Side-chain swaps in a minibinder for a Helcococcus kunzii protein

Our target was the bacterial Ig-like domain-containing protein from Helcococcus kunzii.

Target sequence: MKKKFFIYLIILTLFLNACSKRELKYTFQKDIENQNISIEAEIQSNKNIMAIYTNNFDETLNTGLEVKYYYLEGKEWKEISTGYETWNSIMMEIQSGESYKEEISFEKHLNDEDLKPGKYRISKTFTLENSKKIVIKSIYFTIE

Starting binder, a 73-residue minibinder: MELPPVYISQREFQALLRRLQRILEGNPDLSASLRIRVIQLPNSDPDGRYRYYEMIFSQGDLVLRVPVLVRDD

In silico complex, binder last:
């Protein structure tokens, strides 16, 4: 009986929010496109990146909301703790030839005081639905 | 069950997804029983103003489909 009520509550949360942004100066570096996932990315603010992933495979591409963050210390990429690992029940399915656009936000795990100059890497994992192959794509950026 | 289309901006869509993620993170029992699929579908909008998604919420026998049309900011 209350199952429909729960789903309607989720929909009601759609009506919450407003945002403001400020600009960060950045030089963006694309990942090498040796695979059938092309990526375009743009820094939108201190804490936000807009990324577009295009599926150039012949099968459906699956991904979630999780990304991993790395900071370059010396010669090593060190994973930045996001505070929580989530087991994601949300699956994003990208049909062959289609693109998925997402905003990647640093807010959950990077405070302004912790966001320091340096080189960063964001990595996202995809799975091909039929072949079950795993593909990892990275976005590189520098905060000056 | 299919609901009427929801029209939102890209920023609102991402905020919705993040909020859903947070709800699932805070409730392990719900996360175990609720599946959310977001499928980008071929866009038949002749003006190209919207990306067409279908959000599918599944919990046991209950399936709710929500068409979501997302405009660029």
């Amino acid at each position: 009986m209350k199952k429909k009520f729960f789903i309607y509550l989720i929909i009601l949360t759609l009506f919450l929010n407003a945002c403001s942004k400020r600009e960060l100066k950045y030089t963006f570096q694309k990942d090498i496109e040796n695979q059938n996932i092309s990526i375009e990315a743009e820094i939108q603010s201190n804490k936000n990146i807009m990324a577009i992933y295009t599926n150039n495979f012949d099968e459906t591409l699956n991904t979630g909301l999780e990304v991993k963050y790395y900071y370059l210390e010396g010669k090593e990429w060190k994973e930045i703790s996001t505070g929580y690992e989530t087991w994601n029940s949300i699956m994003m399915e990208i049909q062959s030839g289609e693109s998925y656009k997402e905003e990647i936000s640093f807010e959950k795990h990077l405070n302004d005081e912790d966001l320091k100059p340096g080189k960063y890497r964001i990595s996202k994992t995809f799975t091909l639905e039929n072949s079950k192959k795993i593909v990892i794509k990275s976005i590189y950026f520098t905060i000056e | 069950m299919e609901l009427p289309p929801v029209y939102i901006s890209q920023r609102e869509f991402q905020a919705l997804l993040r909020r859903l993620q947070r709800i699932l993170e805070g409730n392990p029992d719900l996360s175990a029983s609720l599946r959310i699929r977001v499928i980008q579908l071929p866009n038949s909008d002749p003006d190209g103003r919207y990306r067409y998604y279908e959000m599918i919420f599944s919990q046991g026998d209950l399936v709710l489909r929500v068409p979501v049309l997302v405009r660029d900011d």

Every structure and effect here came from comparing computed interfaces, and none was measured.

The first mutant was Q14->N + Q21->L, and its predicted effect on binding was a reduction. Binder Q14 had hydrogen-bonded to the backbone of target K101 and E103, while binder Q21 rested on target L65. Asparagine might have been too short for those bonds, but the mutant could not be placed reliably. The starting design remained our template, the best so far.

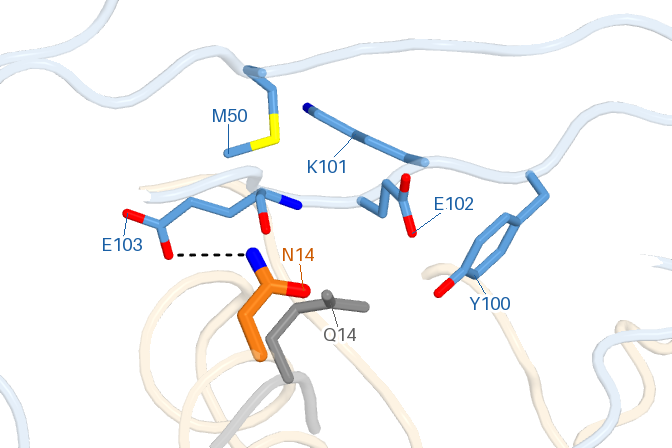
Q14->N near target K101, E102 and E103, with the old side chain gray, the new one orange and the target's residues blue. These views use one predicted model apiece and draw its polar contacts as dashes; the text counts only contacts that most of the models share.

In the model, L3->Q + Q40->V appeared to leave the binder far better at binding. Binder position 3 had no lasting contact either way. At position 40, valine kept the backbone pairing with target E93 and traded glutamine's contacts with target E98 and S99 for packing against I94 and Y100. A small nonpolar side chain plausibly suited those greasy neighbors, though the swaps were not tested apart. This became the template.

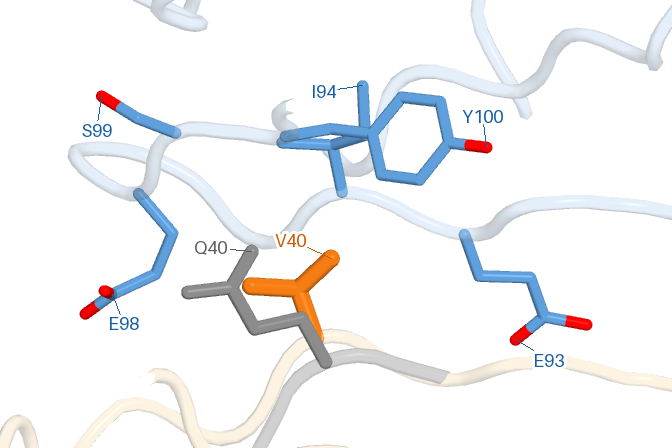
Q40->V among target E93, I94, E98, S99 and Y100.

My guess from the model was that Q10->N + S31->A + V40->L greatly weakened binding. Binder Q10 had lain against target M50 and K101 and bonded to the K101 backbone, whereas the shorter asparagine only grazed them. Binder L40 met target E98 in place of I94 and Y100. These losses seemingly outweighed binder A31's new contacts with target W87 and S89.

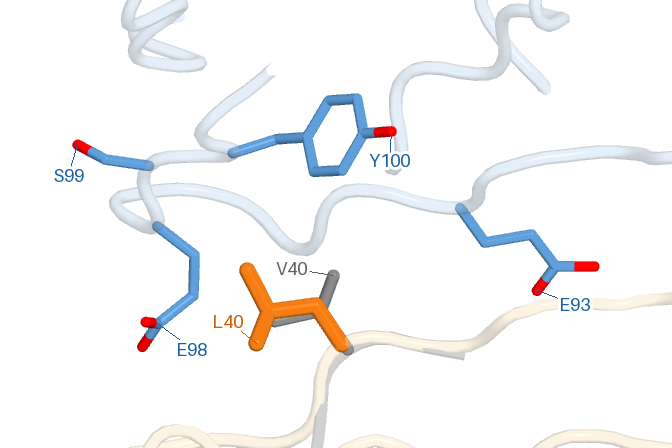
V40->L beside target E93, E98, S99 and Y100.

According to the prediction, L17->F + R18->Q + V38->L made the binder much worse at holding the target. Binder F17 exchanged target M92 for I90, and Q18 lost arginine's bond to the target E103 backbone. Binder L38 kept its strand pairing and reached target Y100, but the whole binder moved, perhaps to accommodate the bulkier side chains.

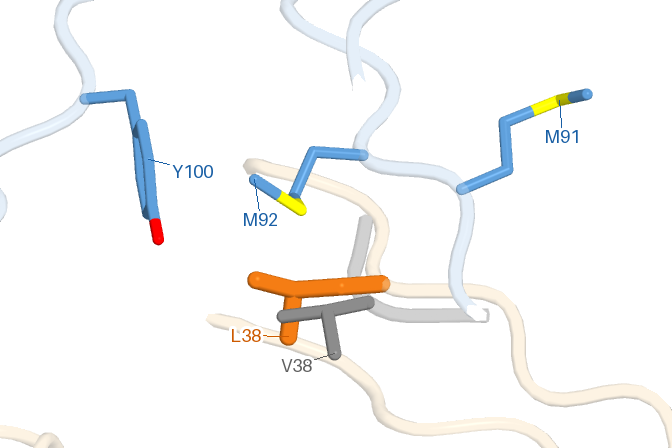
V38->L beside target M91, M92 and Y100.

Carrying R35->N + L41->F, the modelled complex appeared less stable than the template's. Binder position 35 went from no lasting contact to brushing target S89, and position 41 only skimmed target E98 before and after. The contacts did not explain the decline.

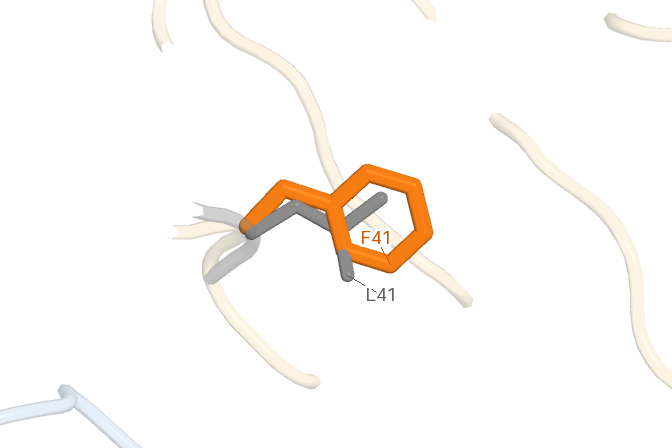
L41->F, with no target residue near enough to draw.

The computed effect of R11->N + Q14->M + I36->L on binding was a reduction. Binder position 11 stayed marginal, and L36 kept isoleucine's contacts with target I90 and M91. Binder M14 still lay against target E102 but lost E103. Methionine lacks the amide that had bonded to that backbone, a possible reason for the decline.

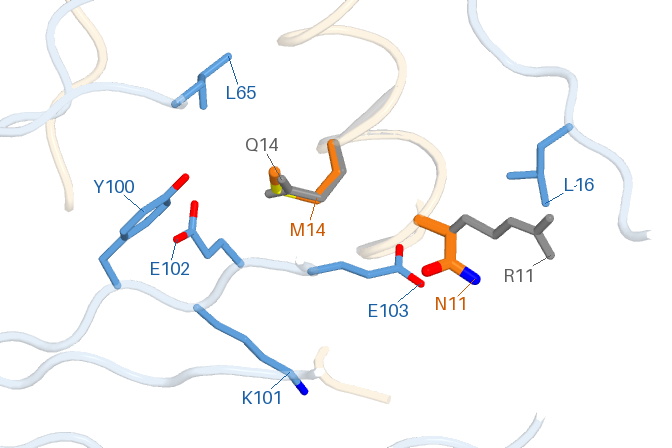
Q14->M and R11->N near target K101, E102 and E103.

In the model, L17->Y + V38->A + D72->E appeared to leave the binder far worse at binding. In the template, binder L17 touched target L65 and M92, binder V38 also touched M92, and binder D72 formed a salt bridge with target K101. All these sites changed size at once, and without a trustworthy placement I could not single one out.

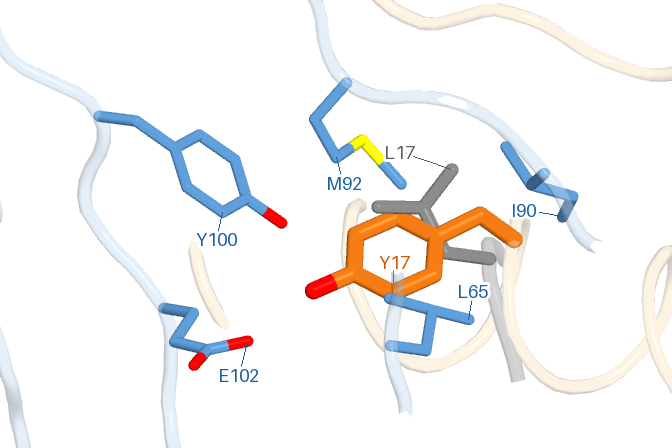
L17->Y, overlaid on the template's pose, near target L65, I90 and M92.

My reading of the prediction was that Q21->D + L41->V + I56->V strengthened binding. Binder D21 stayed against target L65, while V41 and V56 made no lasting contact. Elsewhere, binder V40 gained a backbone bond to target Q95 and binder Y53 bonded to the target K101 backbone, though binder L17 let go of target M92. The benefit may have been indirect. This became the template.

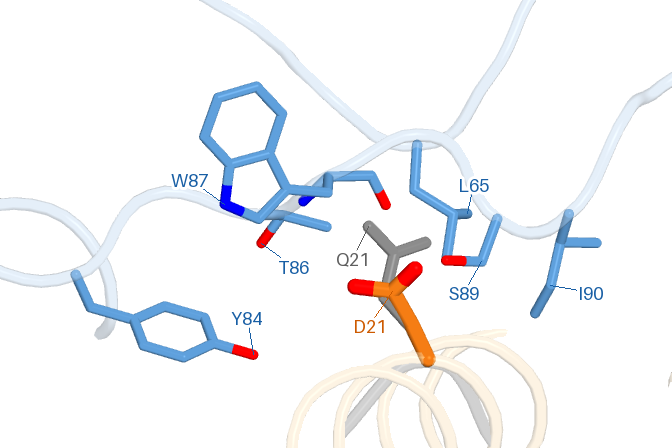
Q21->D near target L65, Y84, S89 and I90.

According to the prediction, R18->N + Q59->R made the binder better at holding the target. Binder position 18 had only grazed target L65 and H109, and now grazed just L65, while position 59 stayed out of contact. Binder R51 gained a hydrogen bond to target S99, but binder Y53 lost its new bond and binder Q14 left target E102. The contacts gave no clear cause, and these swaps joined the template.

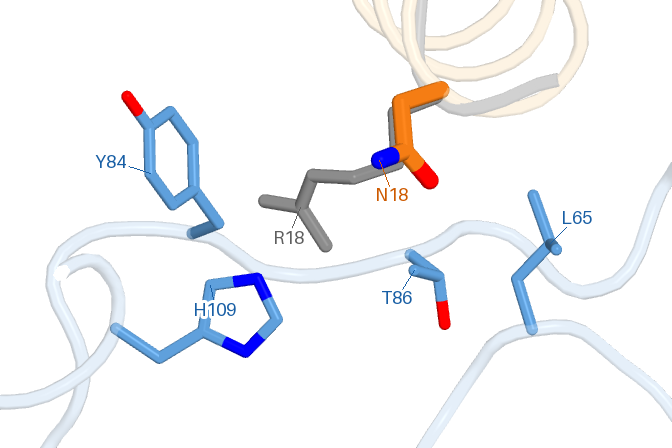
R18->N near target L65, Y84 and H109.

Carrying V40->F + Y53->R + D72->E, the predicted complex appeared less stable than the template's. Binder F40 added contact with target M92, and binder R53 traded tyrosine's packing against target Y100 for a salt bridge with E98 and a bond to the S99 backbone. But binder E72 lost the bridge to target K101, the binder shifted, and its Q10 left target M50. The new contacts apparently did not compensate.

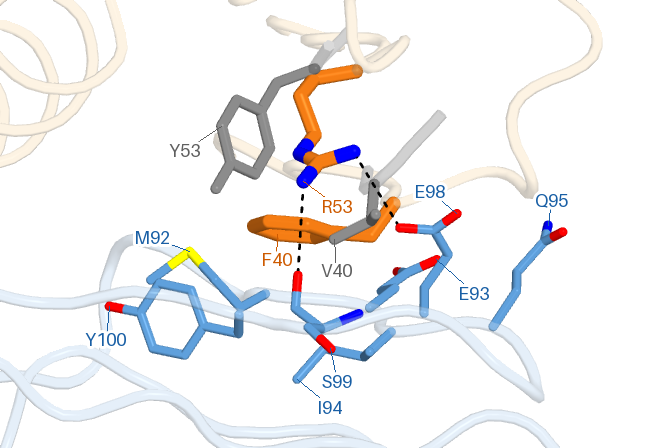
V40->F and Y53->R near target M92, I94, E98 and Y100.

The modelled effect of V40->F + N43->S on binding was a large reduction. This time binder F40 touched only target E98, losing I94, Y100 and the backbone bonds to E93 and Q95. Binder position 43 lost just a faint contact with target E98. I suspected the ring was hard to fit while keeping the template's arrangement.

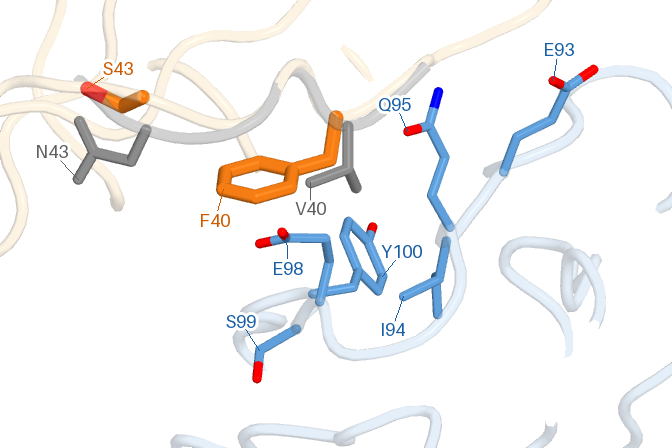
V40->F and N43->S near target E93, I94, E98 and Y100.

In the model, L20->E + E25->R + V40->G appeared to leave the binder far worse at binding. Binder positions 20 and 25 remained peripheral, but G40 lost valine's packing and backbone bonds. Binder R37 also lost its bridge to target E93, and binder V38 parted from target M91 and M92. Glycine, flexible and without a side chain, may have loosened the strand.

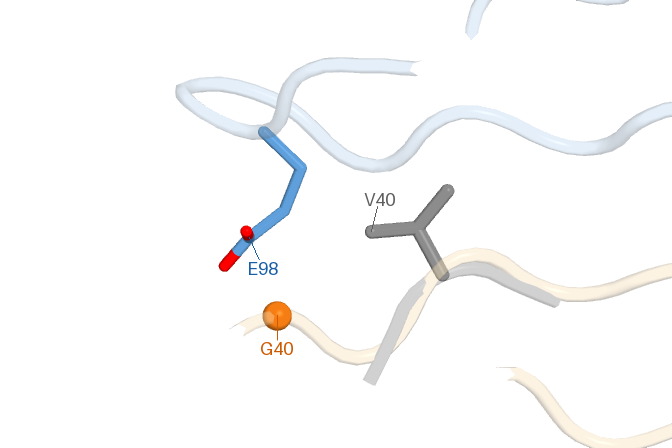
V40->G near target E98.

My guess from the model was that R35->N + P42->G weakened binding. Binder position 35 had no lasting contact either way. Binder P42 had rested on target E98, which glycine hardly reached, and binder R51 lost its bond to target S99. Proline's rigidity may have helped position that loop.

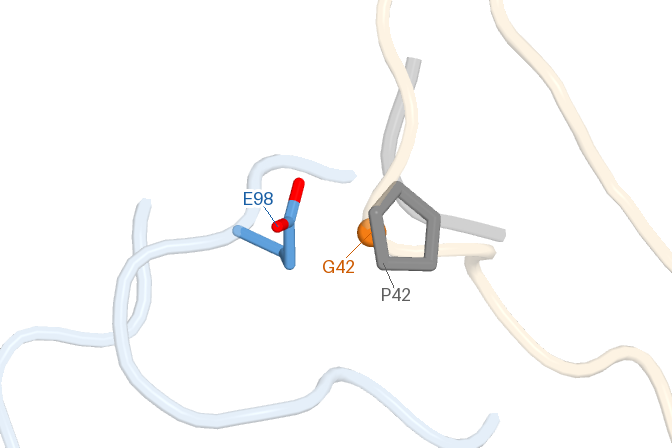
P42->G beside target E98.

According to the prediction, N18->M + R22->L made the binder no better or worse at holding the target. Binder M18 settled against target L65 and Y84, while position 22 traded a glancing contact with target Y84 for one with K108. The added nonpolar contact brought no evident gain, so the template stood.

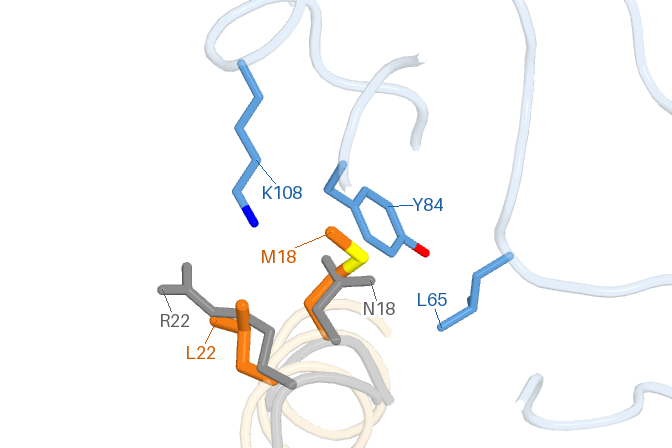
N18->M and R22->L near target L65, Y84 and K108.

Carrying I36->V + Y53->E, the computed complex appeared far less stable than the template's. Binder V36 kept target I90 and M91, and binder E53 still touched target Y100. However, the binder shifted, its V40 leaving target E98 and its R51 losing the bond to target S99. Replacing an aromatic ring with a negative charge near acidic target E98 may have been costly.

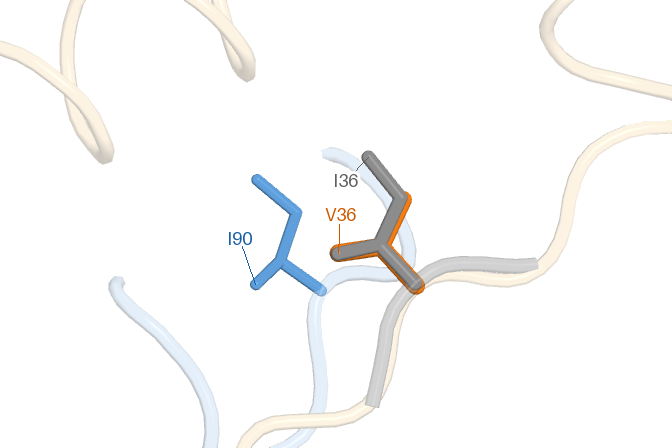
I36->V beside target I90.

The predicted effect of E25->R + V38->S on binding was a large reduction. Binder R25 moved onto target W87, and the binder's strand slipped along the target's. Binder L34 and I36 now paired with target M91 and E93, binder S38 bonded to target E98, and binder V40 lost target E93, I94 and Y100. Valine's fit against target M92 had probably helped hold the register.

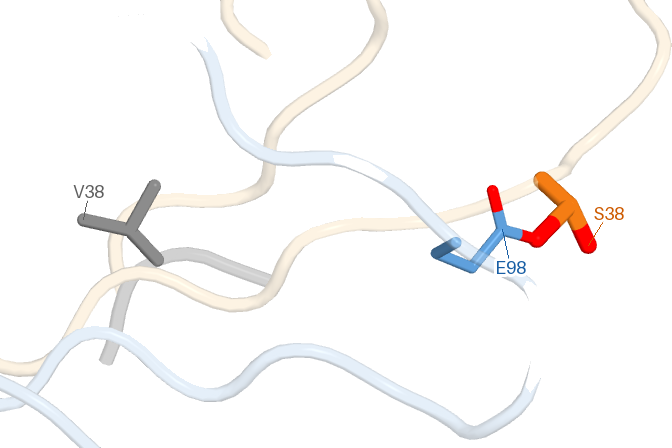
V38->S beside target E98.

In the model, Q10->R + L24->F + R37->G appeared to leave the binder far worse at binding. Binder R10 preserved glutamine's contacts with target M50 and K101, and binder F24 leaned on target S89. Binder G37 lost the salt bridge to target E93, and binder R51 left target S99 and K101. Losing a charge pair and making the strand more flexible could both have hurt.

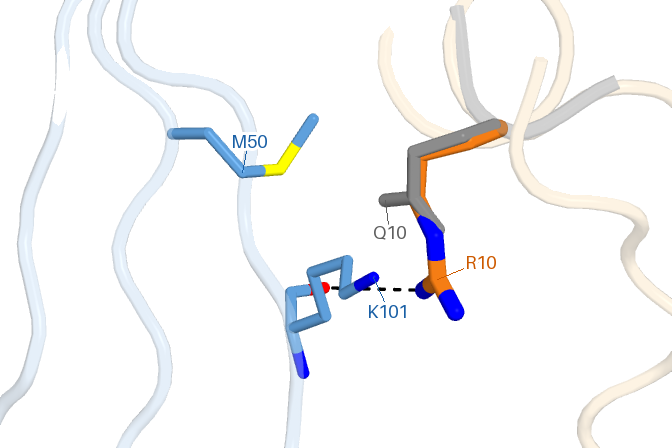
Q10->R beside target M50 and K101.

The best design overall was therefore the template carrying L3->Q + R18->N + Q21->D + Q40->V + L41->V + I56->V + Q59->R. It was predicted to bind far better than the start, with a confidently modelled interface.

Final binder: MEQPPVYISQREFQALLNRLDRILEGNPDLSASLRIRVIVVPNSDPDGRYRYYEMVFSRGDLVLRVPVLVRDD

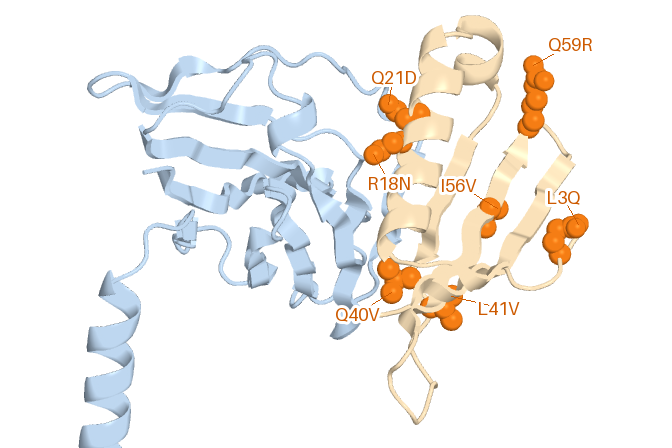
The whole final complex, with the target pale blue, the binder pale orange and side chains changed from the start as orange spheres.

So what did this target want? Above all, the predictions favored a binder strand paired with target M91, E93 and Q95. Its side chains were branched and nonpolar at binder I36, V38 and V40, meeting target I90, M92, and I94 with Y100, respectively, and positive at binder R37, opposite target E93. Mutants with larger or smaller residues at 38 or 40, or glycine in the strand, all fared worse than their templates, though each carried other swaps too.

Around that strand, the predictions favored long amides at binder Q10 and Q14 to reach the target backbone at K101 and E103, and binder L17 and D21 against target L65. They also favored keeping binder P42 at target E98, R51 at target S99, aromatic Y53 at target Y100, and the short acid D72 at target K101. The changes to avoid were those that added contacts while shifting the binder or disturbing its strand pairing.